# Editing a minibinder against a MoaF-like protein

The surface this binder covers is a stretch of beta strands and neighboring loops on a MoaF-like domain-containing protein from Myroides, where aromatic side chains lie among acidic and polar ones. All structures and binding outcomes described here are predictions from computed models, not measurements.

Target sequence: MPYNYRTMNNKIIIASLAIALSVGACQSKTEKESTSSEILESTSASHTSTLIGHKAEIQFPEMKATIEYTSTDTLHWSTVGENGAVNEGDEKMSYKALGEDLHFLNWIEQDGFTVSQIINTKTGEVTAFWSYNGADQKRESQFVTGTFRLID

Starting binder, 67 residues: MKILARKNKGDTVTITFRDDDGKVYRLRLPASLAPSSSFFAKDTSAVKQVVELNLKNNLGESKLEEV

Predicted structure:
Amino acid sequence: MPYNYRTMNNKIIIASLAIALSVGACQSKTEKESTSSEILESTSASHTSTLIGHKAEIQFPEMKATIEYTSTDTLHWSTVGENGAVNEGDEKMSYKALGEDLHFLNWIEQDGFTVSQIINTKTGEVTAFWSYNGADQKRESQFVTGTFRLID
Amino acid sequence: MKILARKNKGDTVTITFRDDDGKVYRLRLPASLAPSSSFFAKDTSAVKQVVELNLKNNLGESKLEEV
């Protein structure tokens, strides 16, 4: 059976938002030192409990998702799209607690959509960097910001 | 037709949809043949197109069942 699926080139597009302020932790990725970061040098397995094992709502200007952070390396997400359609998936993620309230999550979806996400569980701020194939198969990327709220 | 749900699990994608007669079907296909999906996708047009192609072309690795 021959398949000539055109995997649709319709990109899944979230309205692009440029640059915000990424100069903080994203510069050197996990390498922490220098004098400006030594007071933030604290990581602990106990810090994971403010996120891991919980269910939360992540809200961006254009959409909302429910996420269950089922373990330090797995999550389940669910969104509601047009007409009430439900989309959901399980992801393997790379997770690191960066501090008492800061959580760094990274995953790659089956179609190559890639998320790097920092959640501040104290303030509810979320910053993510998405990378994906655009309409002509060029890689595109963008920062997005939103909010986090525990709902369990 | 109306897309009711899309679920990714492992290497399989399951799409649940209602046709114009009100019947509900479940289409299962390999993830490599599934439409693009992302954590924040809300547009169902690509999913509809894949379902329509499967119904039109009787693709061999996809399975369709009435719910």

At the outset, the binder's first strand pairs with a target strand through backbone hydrogen bonds to Val86 and Glu88. A binder loop lays Phe39 against the target's Ala65, Ile67, Trp77 and Trp107, and Phe40 against its Phe60, Met63 and Trp130. Each round edits the working design, the best binder up to that point.

## Round 1

What happens with histidine in place of Arg6, in the binder's first strand, and glycine in place of Ser38, in its loop?

Predicted affinity is lower. Arg6 pairs through its backbone with the target's Val86 and Glu88, while Ser38 grazes the target's Trp77, Glu109, Asp111 and Phe113. The variant has no reliable pose, and this round cannot separate the edits.

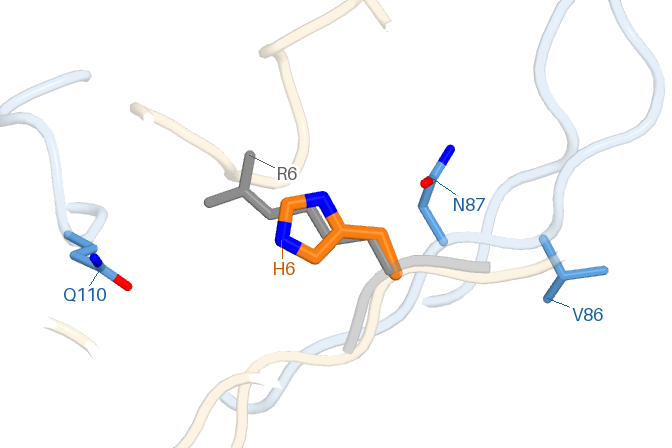
Histidine in place of Arg6 near the target's Val86, Asn87 and Gln110, with the old side chain gray, the new one orange and target residues blue. Throughout, dashed lines are the polar contacts of just the one model drawn; the text goes by what most predictions agree on, which may be fewer bonds.

## Round 2

How does glycine in place of Ser38 fare alone?

It is predicted to be harmful. Serine's light touch on the target gives way to an uncertain placement of the binder. Glycine lacks the hydroxyl and frees the backbone, either of which might unsettle the loop.

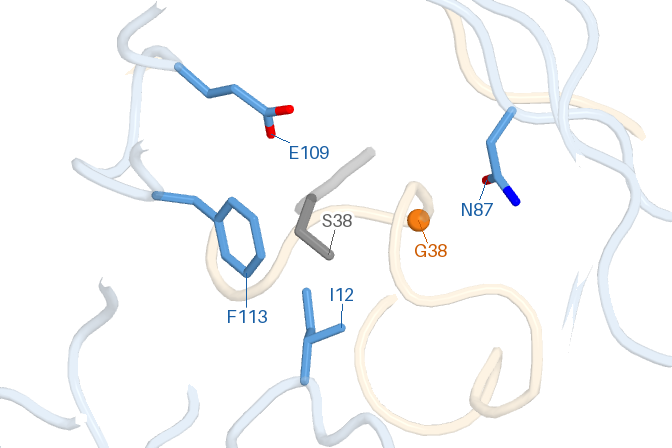
Glycine in place of Ser38, overlaid on the earlier pose near the target's Asn87, Glu109 and Phe113.

## Round 3

What does proline in place of Lys7 do in the first strand?

The edit is predicted to destabilize the complex. Lys7 rests against the target's Glu88, and without it no convincing pose emerges. Proline removes a positive charge beside an acid and fits poorly in strands, so it may disturb the pairing.

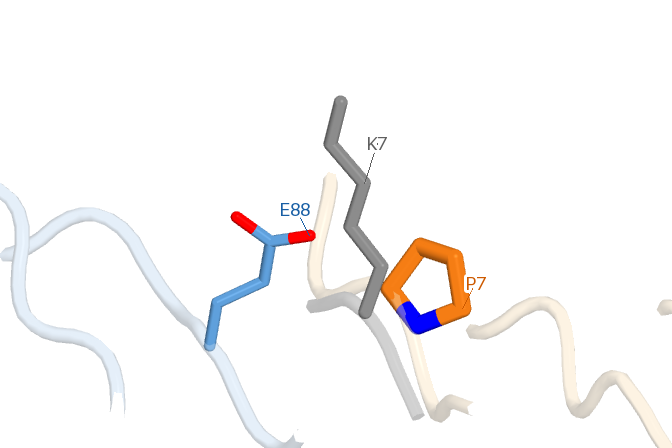
Proline in place of Lys7, overlaid on the earlier pose beside the target's Glu88.

## Round 4

What about isoleucine in place of Ser38?

This variant is a poorer predicted binder, and its pose is unresolved. Since both removing and enlarging the side chain do harm, the spot by the target's Trp77 and Glu109 seems to suit something small and polar.

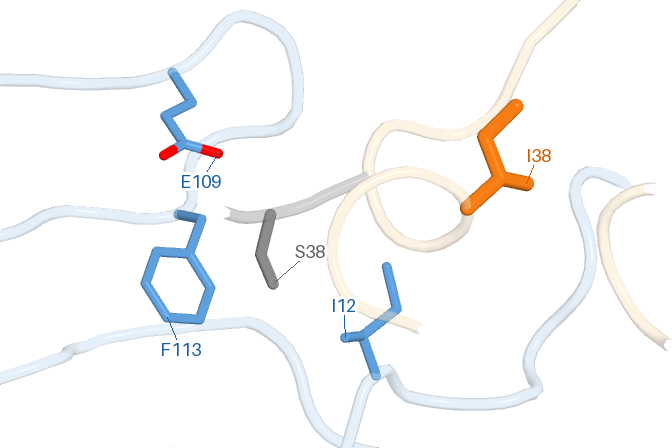
Isoleucine in place of Ser38, overlaid on the earlier pose near the target's Glu109 and Phe113.

## Round 5

Does proline in place of Gly60, in a loop near the binder's C-terminus, matter?

Predicted affinity is about the same. The pose shifts, but neither residue keeps steady contact with the target, which may explain the tolerance. The working design keeps glycine.

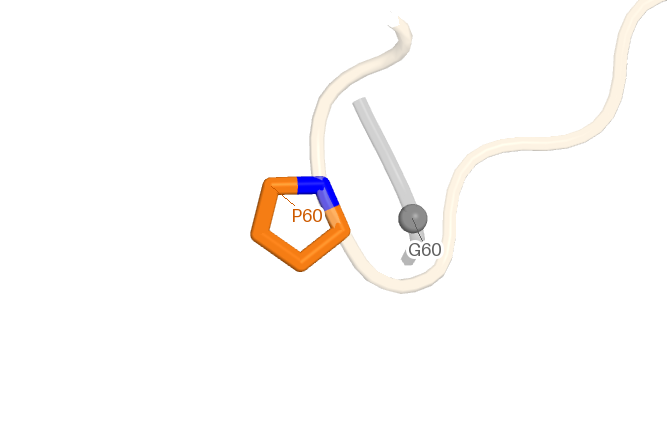
Proline in place of Gly60, with no target residue close enough to draw.

## Round 6

How do glycine in place of Ser38 and asparagine in place of Phe40 fare together?

The pair is predicted to be harmful. The ring that lies against the target's Phe60, Met63 and Trp130 is gone, and the binder cannot be placed with confidence. Gly38 is already unfavorable alone, so this says little about Asn40.

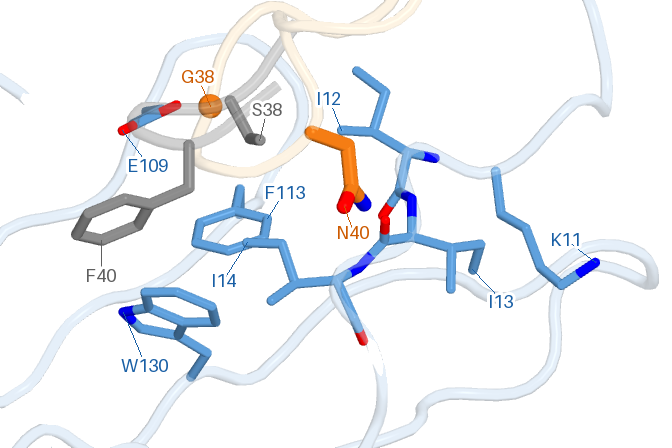
Glycine in place of Ser38 and asparagine in place of Phe40, overlaid on the earlier pose near the target's Glu109, Phe113 and Trp130.

## Round 7

What follows from asparagine in place of the loop residue Leu33?

The edit is predicted to be harmless, with no real gain, and is not kept. Leu33 has no lasting target contact to lose, though the variant's uncertain pose limits interpretation.

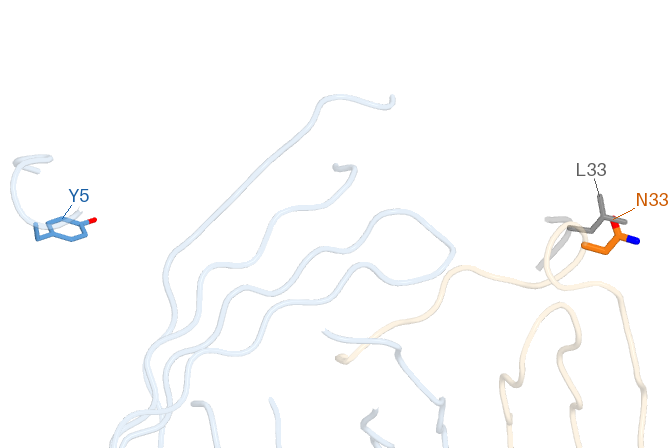
Asparagine in place of Leu33, near the target's Tyr5.

## Round 8

How does the binder respond to glutamate in place of Phe40?

Its predicted affinity is lower. Packing on the target's Phe60, Met63 and Trp130 is exchanged for no dependable pose. A negative charge may be unwelcome on that nonpolar patch, or near the acidic residues around it.

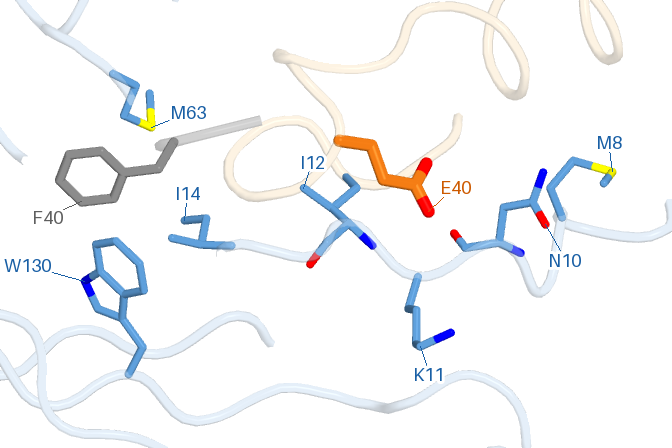
Glutamate in place of Phe40, overlaid on the earlier pose near the target's Met63 and Trp130.

## Round 9

What does proline in place of Ser37 do in the same loop?

It leaves predicted affinity essentially unchanged. Serine brushes the target's Trp77, Glu109 and Asp111, whereas proline packs against Trp77 in a shifted pose. Binder Ser36 gains packing and a hydrogen bond with the target's Gln110, while Phe40 trades the target's Phe60 and Met63 for Glu62. Gains and losses appear to cancel, and Ser37 stays.

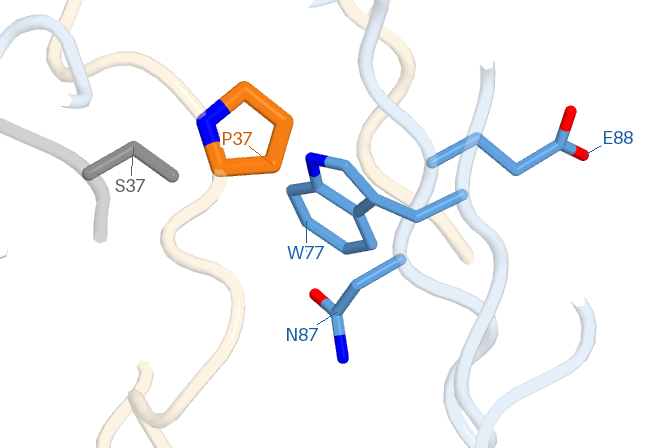
Proline in place of Ser37, near the target's Trp77, Asn87 and Glu88.

## Round 10

How does tyrosine in place of Arg6 fare?

It is predicted to destabilize the complex, and the pose becomes doubtful. Arg6 bonds to the target's Val86 and Glu88 through backbone atoms that tyrosine also has, so those contacts do not explain the result. Arginine's charge or flexibility may suit this acidic surface.

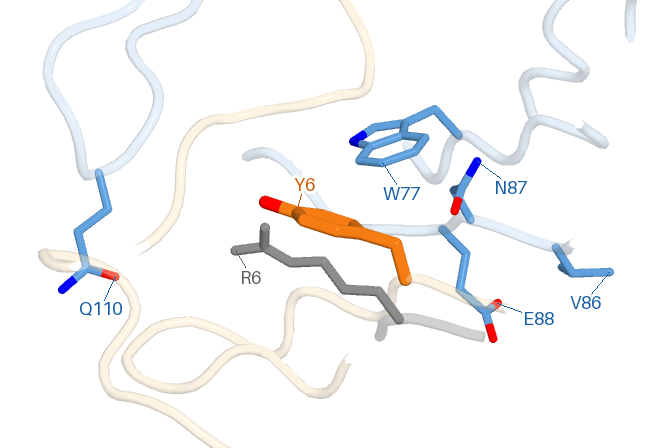
Tyrosine in place of Arg6, near the target's Val86, Asn87 and Glu88.

## Round 11

What comes of tyrosine in place of Phe39 with asparagine in place of Phe40?

The result is a better predicted binder and becomes the working design. The pose shifts: residue 39 leaves the target's Ala65, Ile67, Trp77 and Trp107, gives up its backbone bond to Glu109, and settles on Phe113 and Trp130. Asn40 only grazes the target's Asp111.

Binder Ser38 now packs on the target's Trp77 and makes a backbone hydrogen bond to Glu109, and binder Ala41 meets the target's Asn87. The loop seems better seated, though neither edit can yet take the credit.

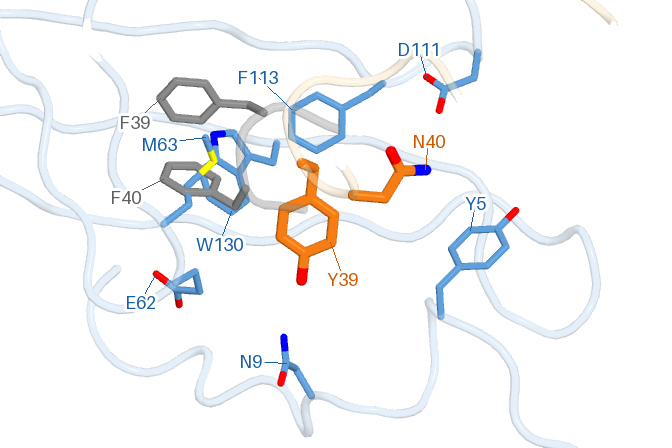
Tyrosine in place of Phe39 and asparagine in place of Phe40, near the target's Asp111, Phe113 and Trp130.

## Round 12

What happens with phenylalanine in place of Tyr39?

Predicted affinity is higher, and the edit is carried forward. The ring keeps the target's Phe113 and Trp130 and adds Tyr132, perhaps fitting this aromatic cluster better without a hydroxyl. Binder Thr12 and Ser36 gain backbone hydrogen bonds to the target's Gln110.

The working design now differs from the start only by Asn40, which isolates that edit as predicted to be helpful. Removing the ring at position 40 may let Phe39 reach Trp130, although round 8 shows that not every replacement serves.

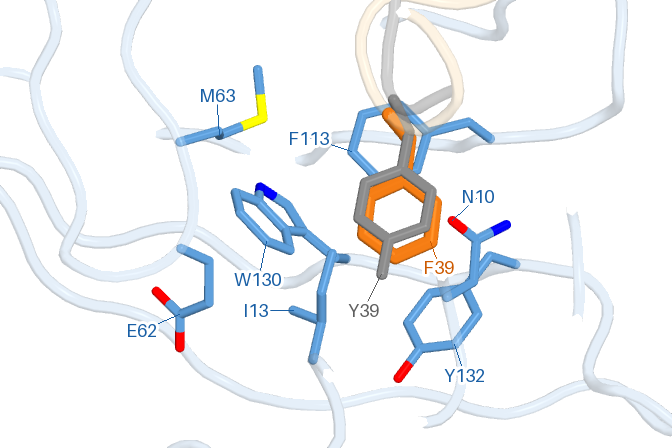
Phenylalanine in place of Tyr39, near the target's Phe113, Trp130 and Tyr132.

## Round 13

How does the first strand take methionine in place of Arg6 and aspartate in place of Asn8?

Predicted affinity is far lower. Besides pairing with the target strand, Arg6 now hydrogen-bonds to the target's Asn87. Asn8 pairs with the target's Glu88 and Asp90, makes a further bond to the Asp90 backbone and touches Gln110. The variant finds no trustworthy pose. Losing a positive charge and adding a negative one beside these acids could be the cause, but the edits' shares are unknown.

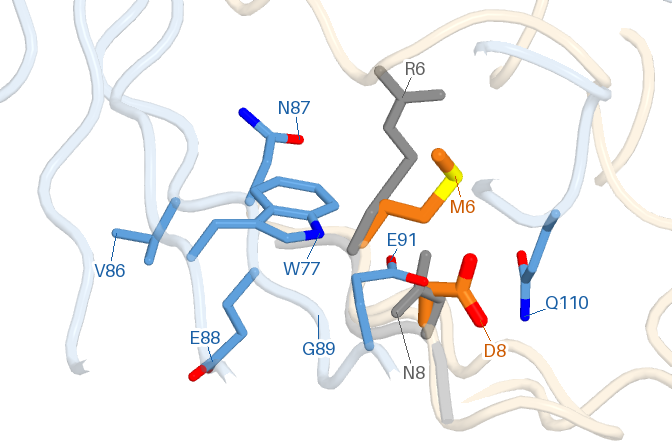
Methionine in place of Arg6 and aspartate in place of Asn8, overlaid on the earlier pose near the target's Asn87, Glu88 and Gln110.

## Round 14

What about glycine in place of Asn40 and asparagine in place of Asp43, both in the loop?

Together they are predicted to be very harmful, and the pose is left uncertain. Glycine cannot make Asn40's side-chain hydrogen bond to the target's Asp111, while Asp43 has no steady partner on the target. Either edit might disturb the loop's shape.

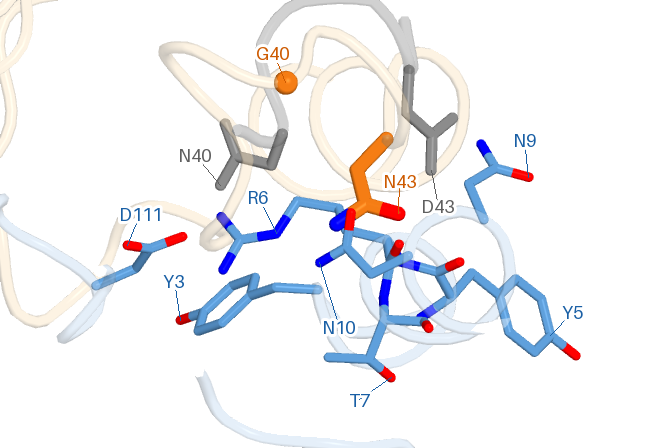
Glycine in place of Asn40 and asparagine in place of Asp43, overlaid on the earlier pose near the target's Asn9, Asn10 and Asp111.

## Round 15

What is the effect of glycine in place of Ala5, in the first strand?

It is predicted to destabilize the complex severely, with no settled pose. Ala5 makes only glancing contact with the target's Val86, seemingly too little to explain this. Glycine more likely loosens the strand that must pair with the target.

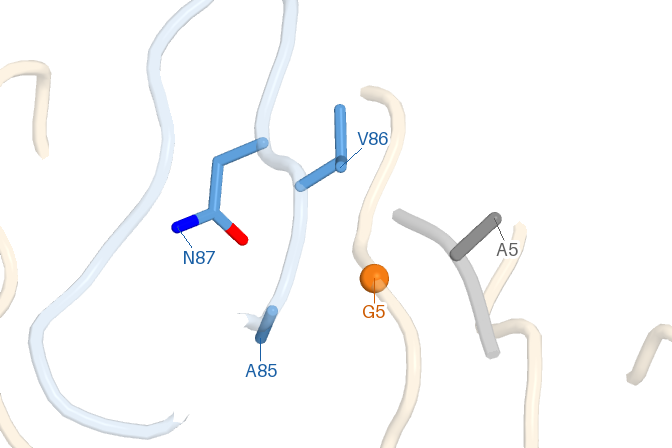
Glycine in place of Ala5, near the target's Ala85, Val86 and Asn87.

## Round 16

How does isoleucine in place of Asn8 fare?

It is predicted to be helpful and joins the working design. Backbone pairing with the target's Glu88 and Asp90 survives, and asparagine's other contacts with Asp90 and Gln110 give way to packing on Trp77. Binder Arg6 also gains packing on the target's Asn87.

Binder Thr12 and Ser36 each lose a backbone bond to the target's Gln110, and Pro35 leaves the target's Asp111. Isoleucine favors strands and offers tryptophan a nonpolar partner, which plausibly outweighs these losses.

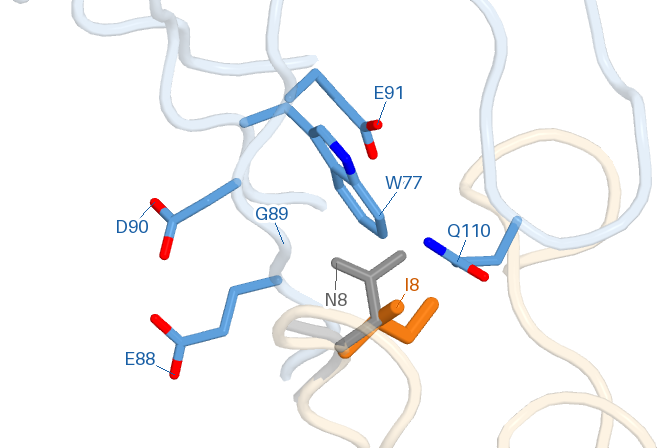
Isoleucine in place of Asn8, near the target's Trp77, Glu88 and Asp90.

## Round 17

What results from glycine in place of Ala5 with leucine in place of Asp43?

This is a far poorer predicted binder, lacking a credible pose. Ala5 skims the target's Ala85 and Val86, and Asp43 has no stable target contact. The outcome echoes round 15, so leucine's part cannot be read here.

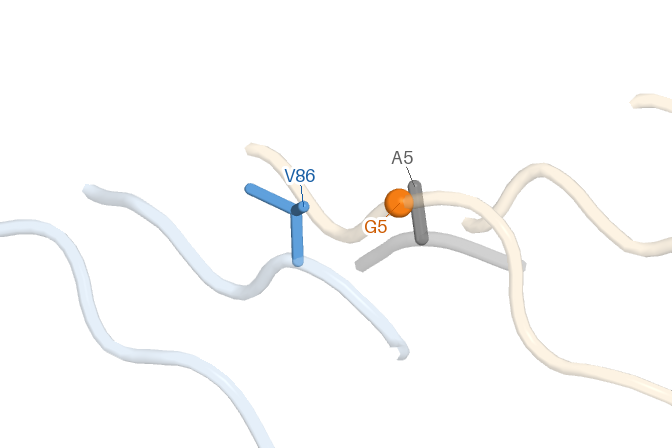
Glycine in place of Ala5, overlaid on the earlier pose beside the target's Val86.

## Round 18

What does histidine in place of Arg6 do by itself?

Predicted affinity is much lower. Arginine pairs with the target's Val86 and Glu88, and both packs against and hydrogen-bonds to Asn87; with histidine, the pose is in doubt. Shorter and mostly uncharged, histidine probably lacks the reach and charge that suit this spot.

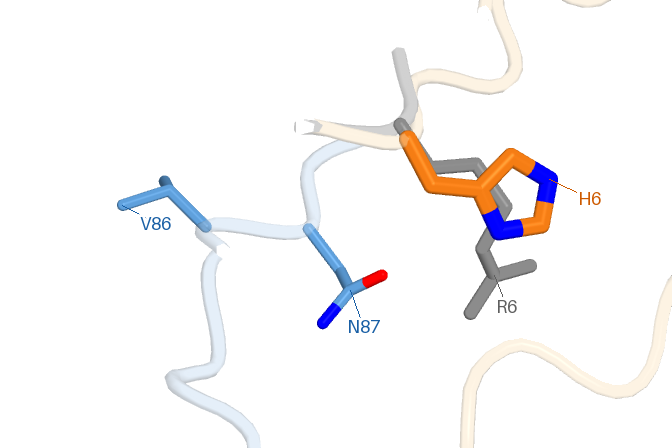
Histidine in place of Arg6, overlaid on the earlier pose near the target's Val86 and Asn87.

## Round 19

How does leucine in place of Asp43 fare alone?

It is predicted to be very harmful, and the binder's placement becomes unreliable. Asp43 holds no steady contact with the target, so contacts offer no explanation. It may support the binder's own loop.

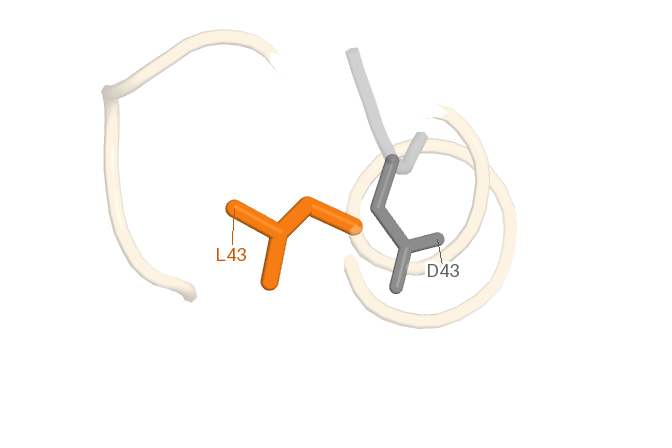
Leucine in place of Asp43, overlaid on the earlier pose, with no target residue close enough to draw.

## What this target wants from a binder

The best design comes from round 16 and carries isoleucine in place of Asn8 and asparagine in place of Phe40. It is a far better predicted binder than the start, with a confidently modeled interface.

Final sequence: MKILARKIKGDTVTITFRDDDGKVYRLRLPASLAPSSSFNAKDTSAVKQVVELNLKNNLGESKLEEV

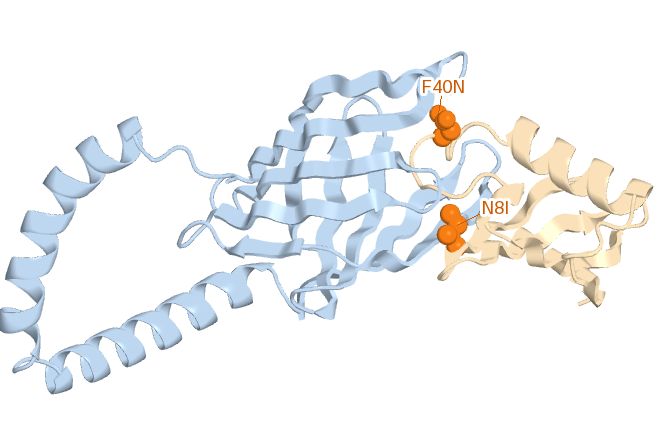
The final complex, with the target pale blue, the binder pale orange and the side chains that differ from the start as orange spheres.

The predictions favor a binder strand whose Leu4, Arg6 and Ile8 pair with the target's backbone at Val86, Glu88 and Asp90. They prefer arginine at position 6 to engage the target's Asn87, lysine at 7 against Glu88, and a branched nonpolar side chain at 8 against Trp77.

In the loop, they favor a small polar serine at 38, packing on the target's Trp77 and hydrogen-bonding to Glu109, and phenylalanine at 39 against Phe113, Trp130 and Tyr132. Binder Ser36 and Ser37 add hydrogen bonds to the target's Gln110 and Asp111, respectively. Position 40 does best with a neutral, polar asparagine, though it is not among the main final contacts.

The predictions argue against glycine at 5 or 38, proline at 7, isoleucine at 38, glutamate at 40, and histidine or tyrosine at 6. They also favor keeping Asp43, a reminder that a residue with no steady target contact is not necessarily free to change.